Scientist: A phenylalanine in a loop stands out at this site on serine acetyltransferase from Chloroflexota. The binder is a nanobody, and numbering runs sequentially along each chain.

The target is MIQVLRKLTRKMELYPLRLLLERSPSKAMIEKDIHRWILMHNRPMSGSSVPEKLAWLMYAMNLEEFRNVLFYRIGTPTKFLDRSLLSLCKTLFPPRGTLLLATSAIGPGLVIMHGFGTFVDAEKVGENCLIFQDVVIGCKNEKNDRPTIGNYVHISVGAKVLGNITIGDHAVIAANSVVTKDMPPNSLAVGIPARIIRNAGNRAEYVASGDIPA

The starting nanobody is QVQLVESGGGLVQAGGSLRLSCAVSGRISGIYLVGWFRQAPGKEREFVATIESMVGVTLYADSVKGRFTISRDTAKNMVFLQMNSLKIEDTALYYCAVSEGEISADSGQESRYKYWGQGTQVTVSS

This is the structural model for those sequences.
Amino acid sequence: MIQVLRKLTRKMELYPLRLLLERSPSKAMIEKDIHRWILMHNRPMSGSSVPEKLAWLMYAMNLEEFRNVLFYRIGTPTKFLDRSLLSLCKTLFPPRGTLLLATSAIGPGLVIMHGFGTFVDAEKVGENCLIFQDVVIGCKNEKNDRPTIGNYVHISVGAKVLGNITIGDHAVIAANSVVTKDMPPNSLAVGIPARIIRNAGNRAEYVASGDIPA
Amino acid sequence: QVQLVESGGGLVQAGGSLRLSCAVSGRISGIYLVGWFRQAPGKEREFVATIESMVGVTLYADSVKGRFTISRDTAKNMVFLQMNSLKIEDTALYYCAVSEGEISADSGQESRYKYWGQGTQVTVSS
């Protein structure tokens, strides 16, 4: 009886969100996000439905940082019903208050690990990026010097990526590194200030993407 | 609670190849590094290579860059060190080690690594 009531409660709480998602123009992108989040949490759910994957992210893992990405994609709907559903969903599933996604152009498959104190204010973020907690991506000064982040970029805990710089595809930024210079594709940045190590980038992402580094 | 078992060591002629394996067992929560270190007789243990558990980024000592390749089989929880173009100075006891946390500036430092295997001997002859 208690387990049946818990199941019903979860279905009721998810229903406004599922309806909002079905109505969202960002539905296809959100589904790509869901797929990437399942993959990066190493869960064998390839045969599972989108609603099952969503329930896993929202309840079994209870990933507040996923809520931030989800609501970022939904944005600010124009229709009253959708705005009402969004308000209800944010009440049921509060996002992480210390995580801010301020970039207007973020490609599909953004995964945030933990996200405490992470501020993403880039000019653009490519697809399938992985960003940890205590990361700052933003201006070096007040003149709108925002980084451009490529595809499959991994930005580790505590990293700072600052200024009008380009971070190439498959770059990895090591924990607590400060990057203020361009990074070529397939490179690793380490230290304060960061030094760049070529041909040391994200190998798992290459296998998954089918690309082979130069 | 983390156990590491190295295998694949042996005697090989200079210019030859060997593949070391490290079986990692036990529970490691979060991101970690699996690294290889080596100790030649009368010398201090030195860093060889490390690989990060989530996205597989690697770091190599300058002395082995281009000759050694570290890789991982996530399904089997195994880490491998492919050693090519072996030199007499590569003769050492090779250790597998685990460090909790992400790749950082100190990932080549021995003190970073909390769990260690017993080592496997690699002997390169002329």

Colleague: That is target F132, and the binder's I31, M54 and E102 all start against it. Every structure and binding effect here comes from computation rather than measurement.

Scientist: Binder E102, in CDR3, touches target F132 and hydrogen-bonds to S156 and the V157 backbone. Is E102->W worth synthesizing for tighter binding?

Colleague: No, it is predicted to bind far worse, with no reliable placement on the target. The rigid indole may be too bulky here.

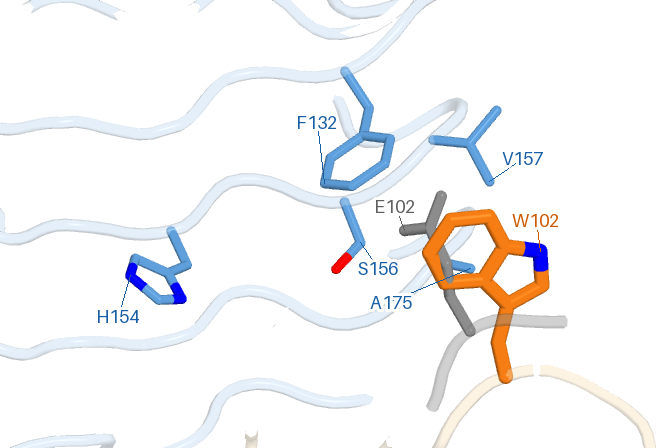
Binder edit E102->W near target F132, S156 and V157, with the old side chain gray, the new one orange and target residues blue. Dashes in these pictures mark polar contacts in a single prediction; the discussion ignores those that don't recur across predictions.

Scientist: Binder E52 grazes target H154, while I103 touches A174 and shares a backbone hydrogen bond with A175. Does E52->H + E102->H + I103->F enhance binding?

Colleague: No, predicted binding drops sharply, and the complex is uncertain. Three new rings could crowd the interface, but no single edit can be blamed.

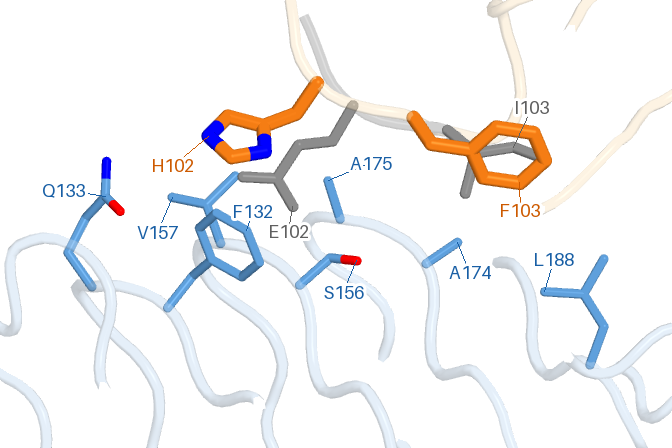
E102->H and I103->F near target F132, S156, A174 and A175.

Scientist: Binder L59, in CDR2, just brushes target L188 and I197. Would L59->I raise or lower binding?

Colleague: Lower it, most likely. The model finds no dependable pose, which such light contacts do little to explain.

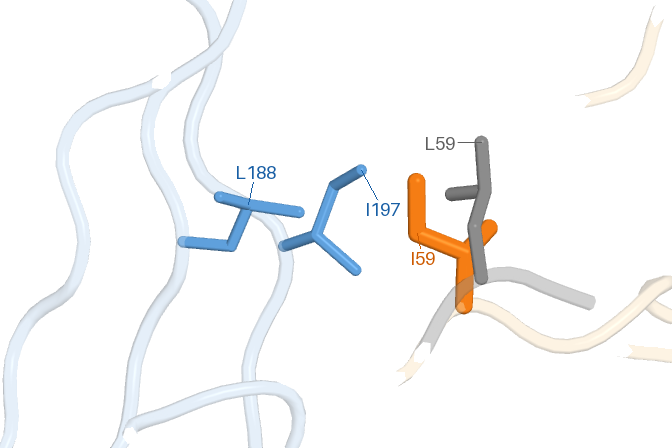
L59->I beside target L188 and I197.

Scientist: Binder V55 rests against target H154 and N202, with a backbone hydrogen bond to A204. How would you characterise V55->T?

Colleague: Favourable: predicted binding improves, and this becomes the baseline. T55 touches target H154 and V172. Threonine keeps valine's shape and adds a hydroxyl, which may suit these partly polar surroundings. The contacts don't establish that, since several disappear, including binder M54's with target M40 and E102's with V157.

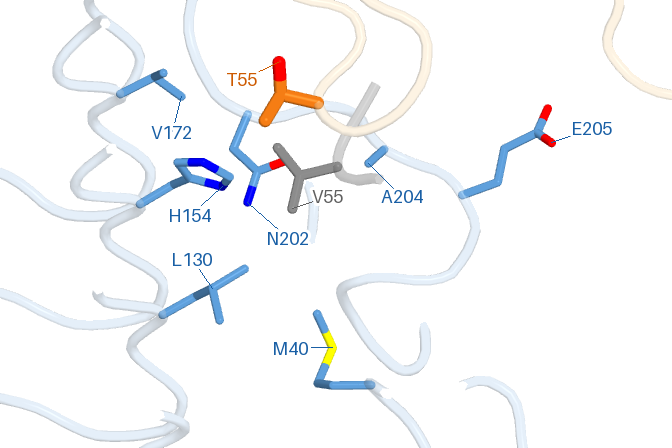
V55->T among target H154, V172, N202 and A204.

Scientist: Binder E102 now touches and hydrogen-bonds to target S156. Is E102->L a neutral change?

Colleague: No, it is predicted to be detrimental. L102 meets target F132 and V157 but loses S156. Its branched, nonpolar end may fit poorly beside the serine.

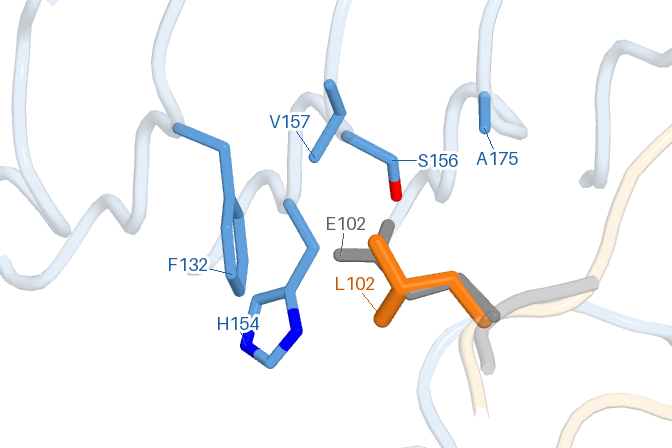
E102->L near target F132, S156 and V157.

Scientist: Binder A105, in CDR3, lightly touches target V190 and G191. Should I prioritize A105->T?

Colleague: No, expected binding falls steeply, and no convincing complex emerges. There may be little room beyond a methyl group so near the target backbone.

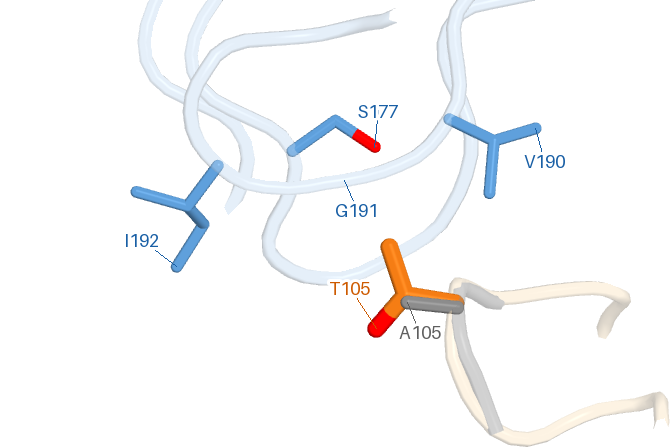
A105->T overlaid on the baseline pose, near target V190 and G191.

Scientist: Would E102->K, replacing the binder glutamate that bonds to target S156, be worth making?

Colleague: No, it probably binds much worse, and its placement is unresolved. Lysine brings a positive charge to a patch that seems to offer no acidic partner.

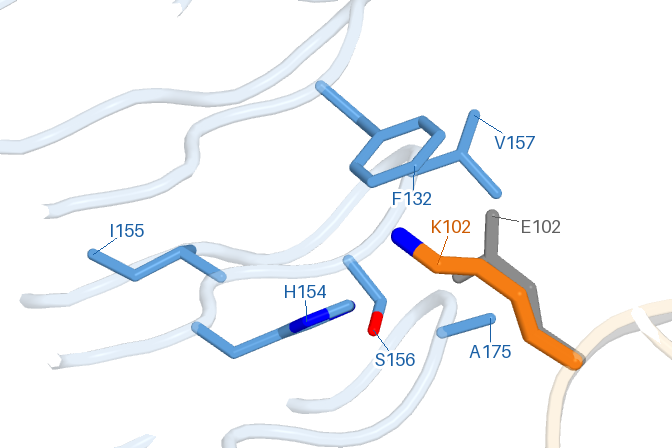
E102->K overlaid on the baseline pose, near target F132, H154 and S156.

Scientist: Binder M54 lies against target L130, E102 bonds to S156, and A105 skims V190 and G191. Does M54->I + E102->Y + A105->D strengthen binding?

Colleague: No, it greatly weakens predicted binding and leaves no trustworthy pose. Branching, bulk and charge all change together, so the cause is unclear.

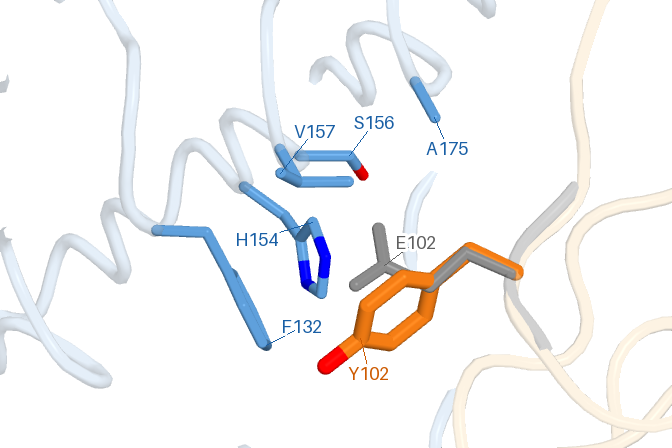
E102->Y from the combined variant, overlaid on the baseline pose near target F132, S156 and V157.

Scientist: Would E102->Y alone, in place of that S156 partner, raise or lower binding against the baseline?

Colleague: Lower it, the prediction says, though less severely than the triple edit. Y102 reaches target F132, V157 and A175 but loses S156. An aromatic ring apparently gains too little from those contacts to compensate.

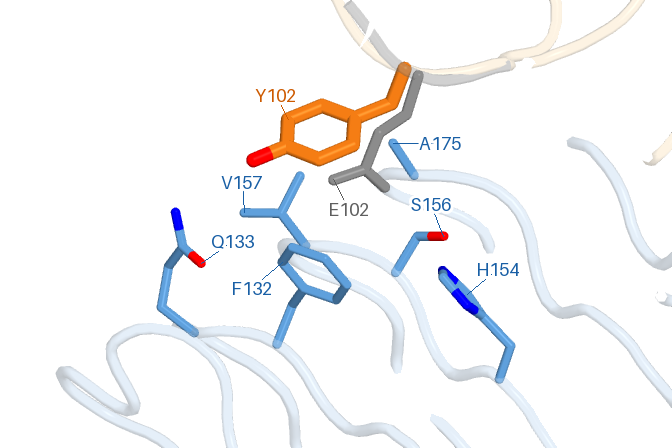
E102->Y near target F132, V157 and A175.

Scientist: In the baseline, binder L59 only grazes target I197. What is the effect of L59->V?

Colleague: Unfavourable: modelled binding suffers. V59 brushes target L188 instead. Valine and isoleucine both branch next to the backbone, so that shape may be the problem, but the contacts say little.

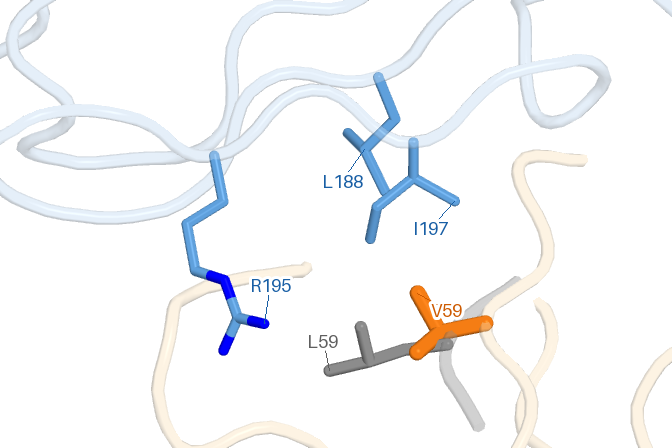
L59->V near target L188, R195 and I197.

Scientist: Is E102->M neutral, given the binder glutamate's hydrogen bond to target S156?

Colleague: No, it is predicted to be beneficial, and it joins T55 in the baseline. M102 loses the hydrogen bond but keeps touching target S156, while adding F132, V157 and A175. A flexible, uncharged chain can plausibly follow this surface better than leucine or a ring.

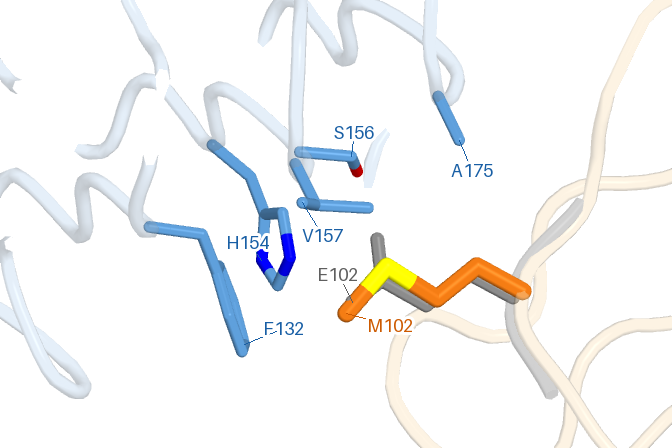
E102->M among target F132, S156, V157 and A175.

Scientist: In this baseline, binder T55 touches target H154, V172 and N202, with backbone hydrogen bonds to R203 and A204. Does T55->K deserve priority?

Colleague: No, predicted binding falls a long way, with no credible docking. A long, charged chain probably cannot fit where compact valine and threonine do.

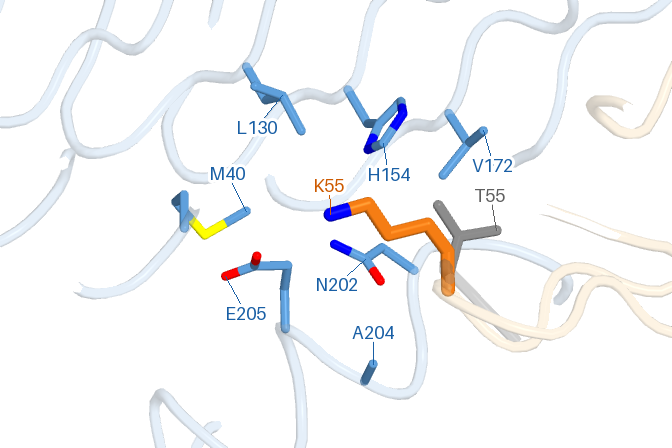
T55->K overlaid on the baseline pose, near target H154, V172 and N202.

Scientist: Binder M102 spans target F132, S156, V157 and A175. Is M102->P worth synthesizing?

Colleague: Probably not; predicted binding is about the same, so methionine stays. P102 keeps only target A175, which binder S104 now touches too. Proline might offset the lost contacts by stiffening the loop, though that is conjecture.

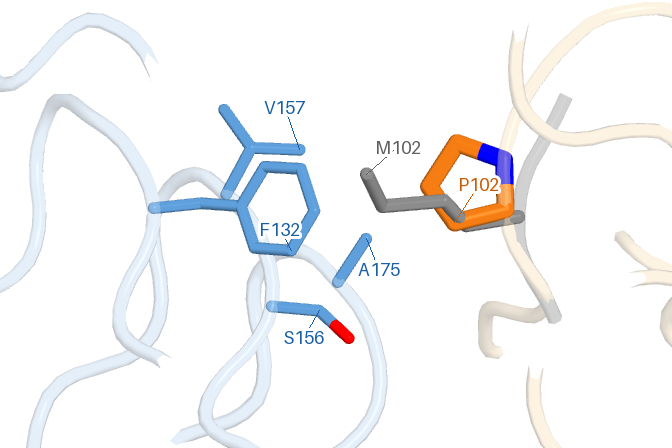
M102->P near target F132, S156, V157 and A175.

Scientist: Binder T58 grazes target L188 and A200, M102 has the contacts just described, and I103 touches A174 and bonds to the A175 backbone. Does T58->K + M102->Q + I103->L enhance binding?

Colleague: Yes, the predicted gain is large, and all three edits enter the baseline. Q102 lies against target F132 and S156 and hydrogen-bonds to H154 and the V157 backbone. L103 keeps the A175 bond and trades A174 for L188, while K58 merely skims L188. Binder S104 gains contact with target A175, and T55 loses its bond to R203. Glutamine may combine methionine's reach with uncharged hydrogen bonding, but the credit belongs to the set.

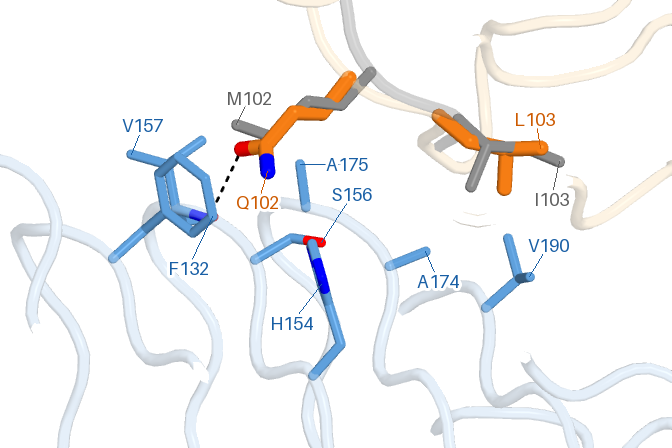
M102->Q and I103->L near target F132, H154, V157 and A175.

Scientist: Binder L103 has that backbone bond to target A175 and leans on L188. Would L103->P raise or lower binding?

Colleague: Lower it greatly, by prediction, and the pose becomes uncertain. Proline lacks an amide hydrogen and restricts the backbone, either of which could disrupt the pairing with A175.

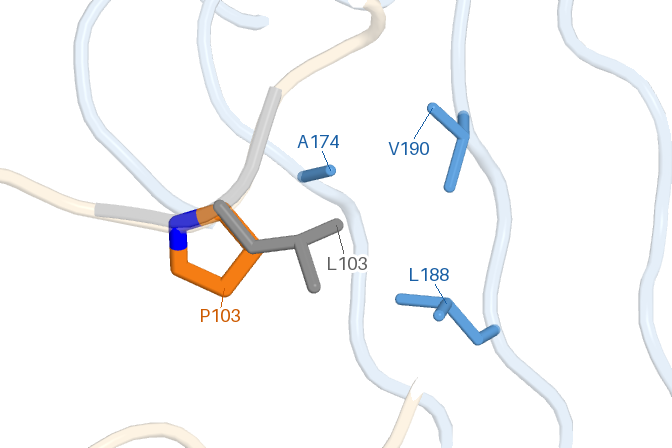
L103->P near target A174, L188 and V190.

Scientist: Which design comes out best overall?

Colleague: The one with V55->T + T58->K + E102->Q + I103->L. It has a confidently modelled interface and is predicted to bind far better than the start.

Its sequence is QVQLVESGGGLVQAGGSLRLSCAVSGRISGIYLVGWFRQAPGKEREFVATIESMTGVKLYADSVKGRFTISRDTAKNMVFLQMNSLKIEDTALYYCAVSEGQLSADSGQESRYKYWGQGTQVTVSS

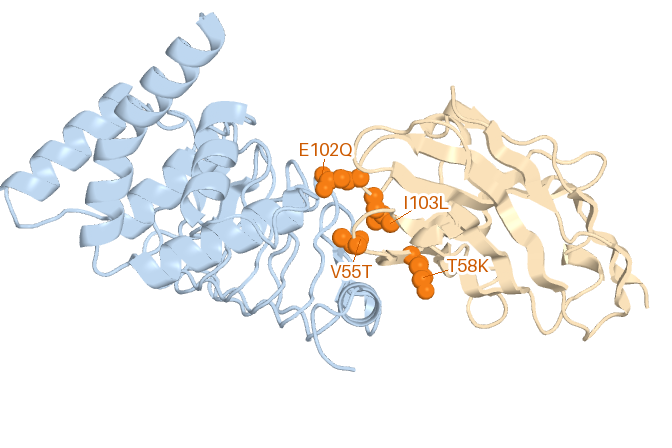
The whole final complex, with the target pale blue, the binder pale orange and side chains that differ from the start as orange spheres.

Scientist: So what does this target want from a binder?

Colleague: In CDR3, the predictions favor a slender, uncharged side chain at binder 102, against target F132 and S156. Methionine helps on its own, and glutamine, bonding to H154 and V157, appears in the best combination. Proline's tie with methionine cautions that contacts are not everything. Position 103 seems to need an aliphatic residue whose backbone can pair with target A175.

In CDR2, they favor compact, polar threonine at 55, beside target H154 and V172. Binder I31 against target F132, M54 against L130 and H154, and V57 against V172 and L188 supply hydrophobic contact, though none is varied alone. Framework K65 sits near target R195, a possible repulsion that remains untested.

The predictions argue against tryptophan, tyrosine, leucine or lysine at binder 102, lysine at 55 and proline at 103. They also favor keeping L59 and A105, where even modest edits cost modelled binding despite their light contacts.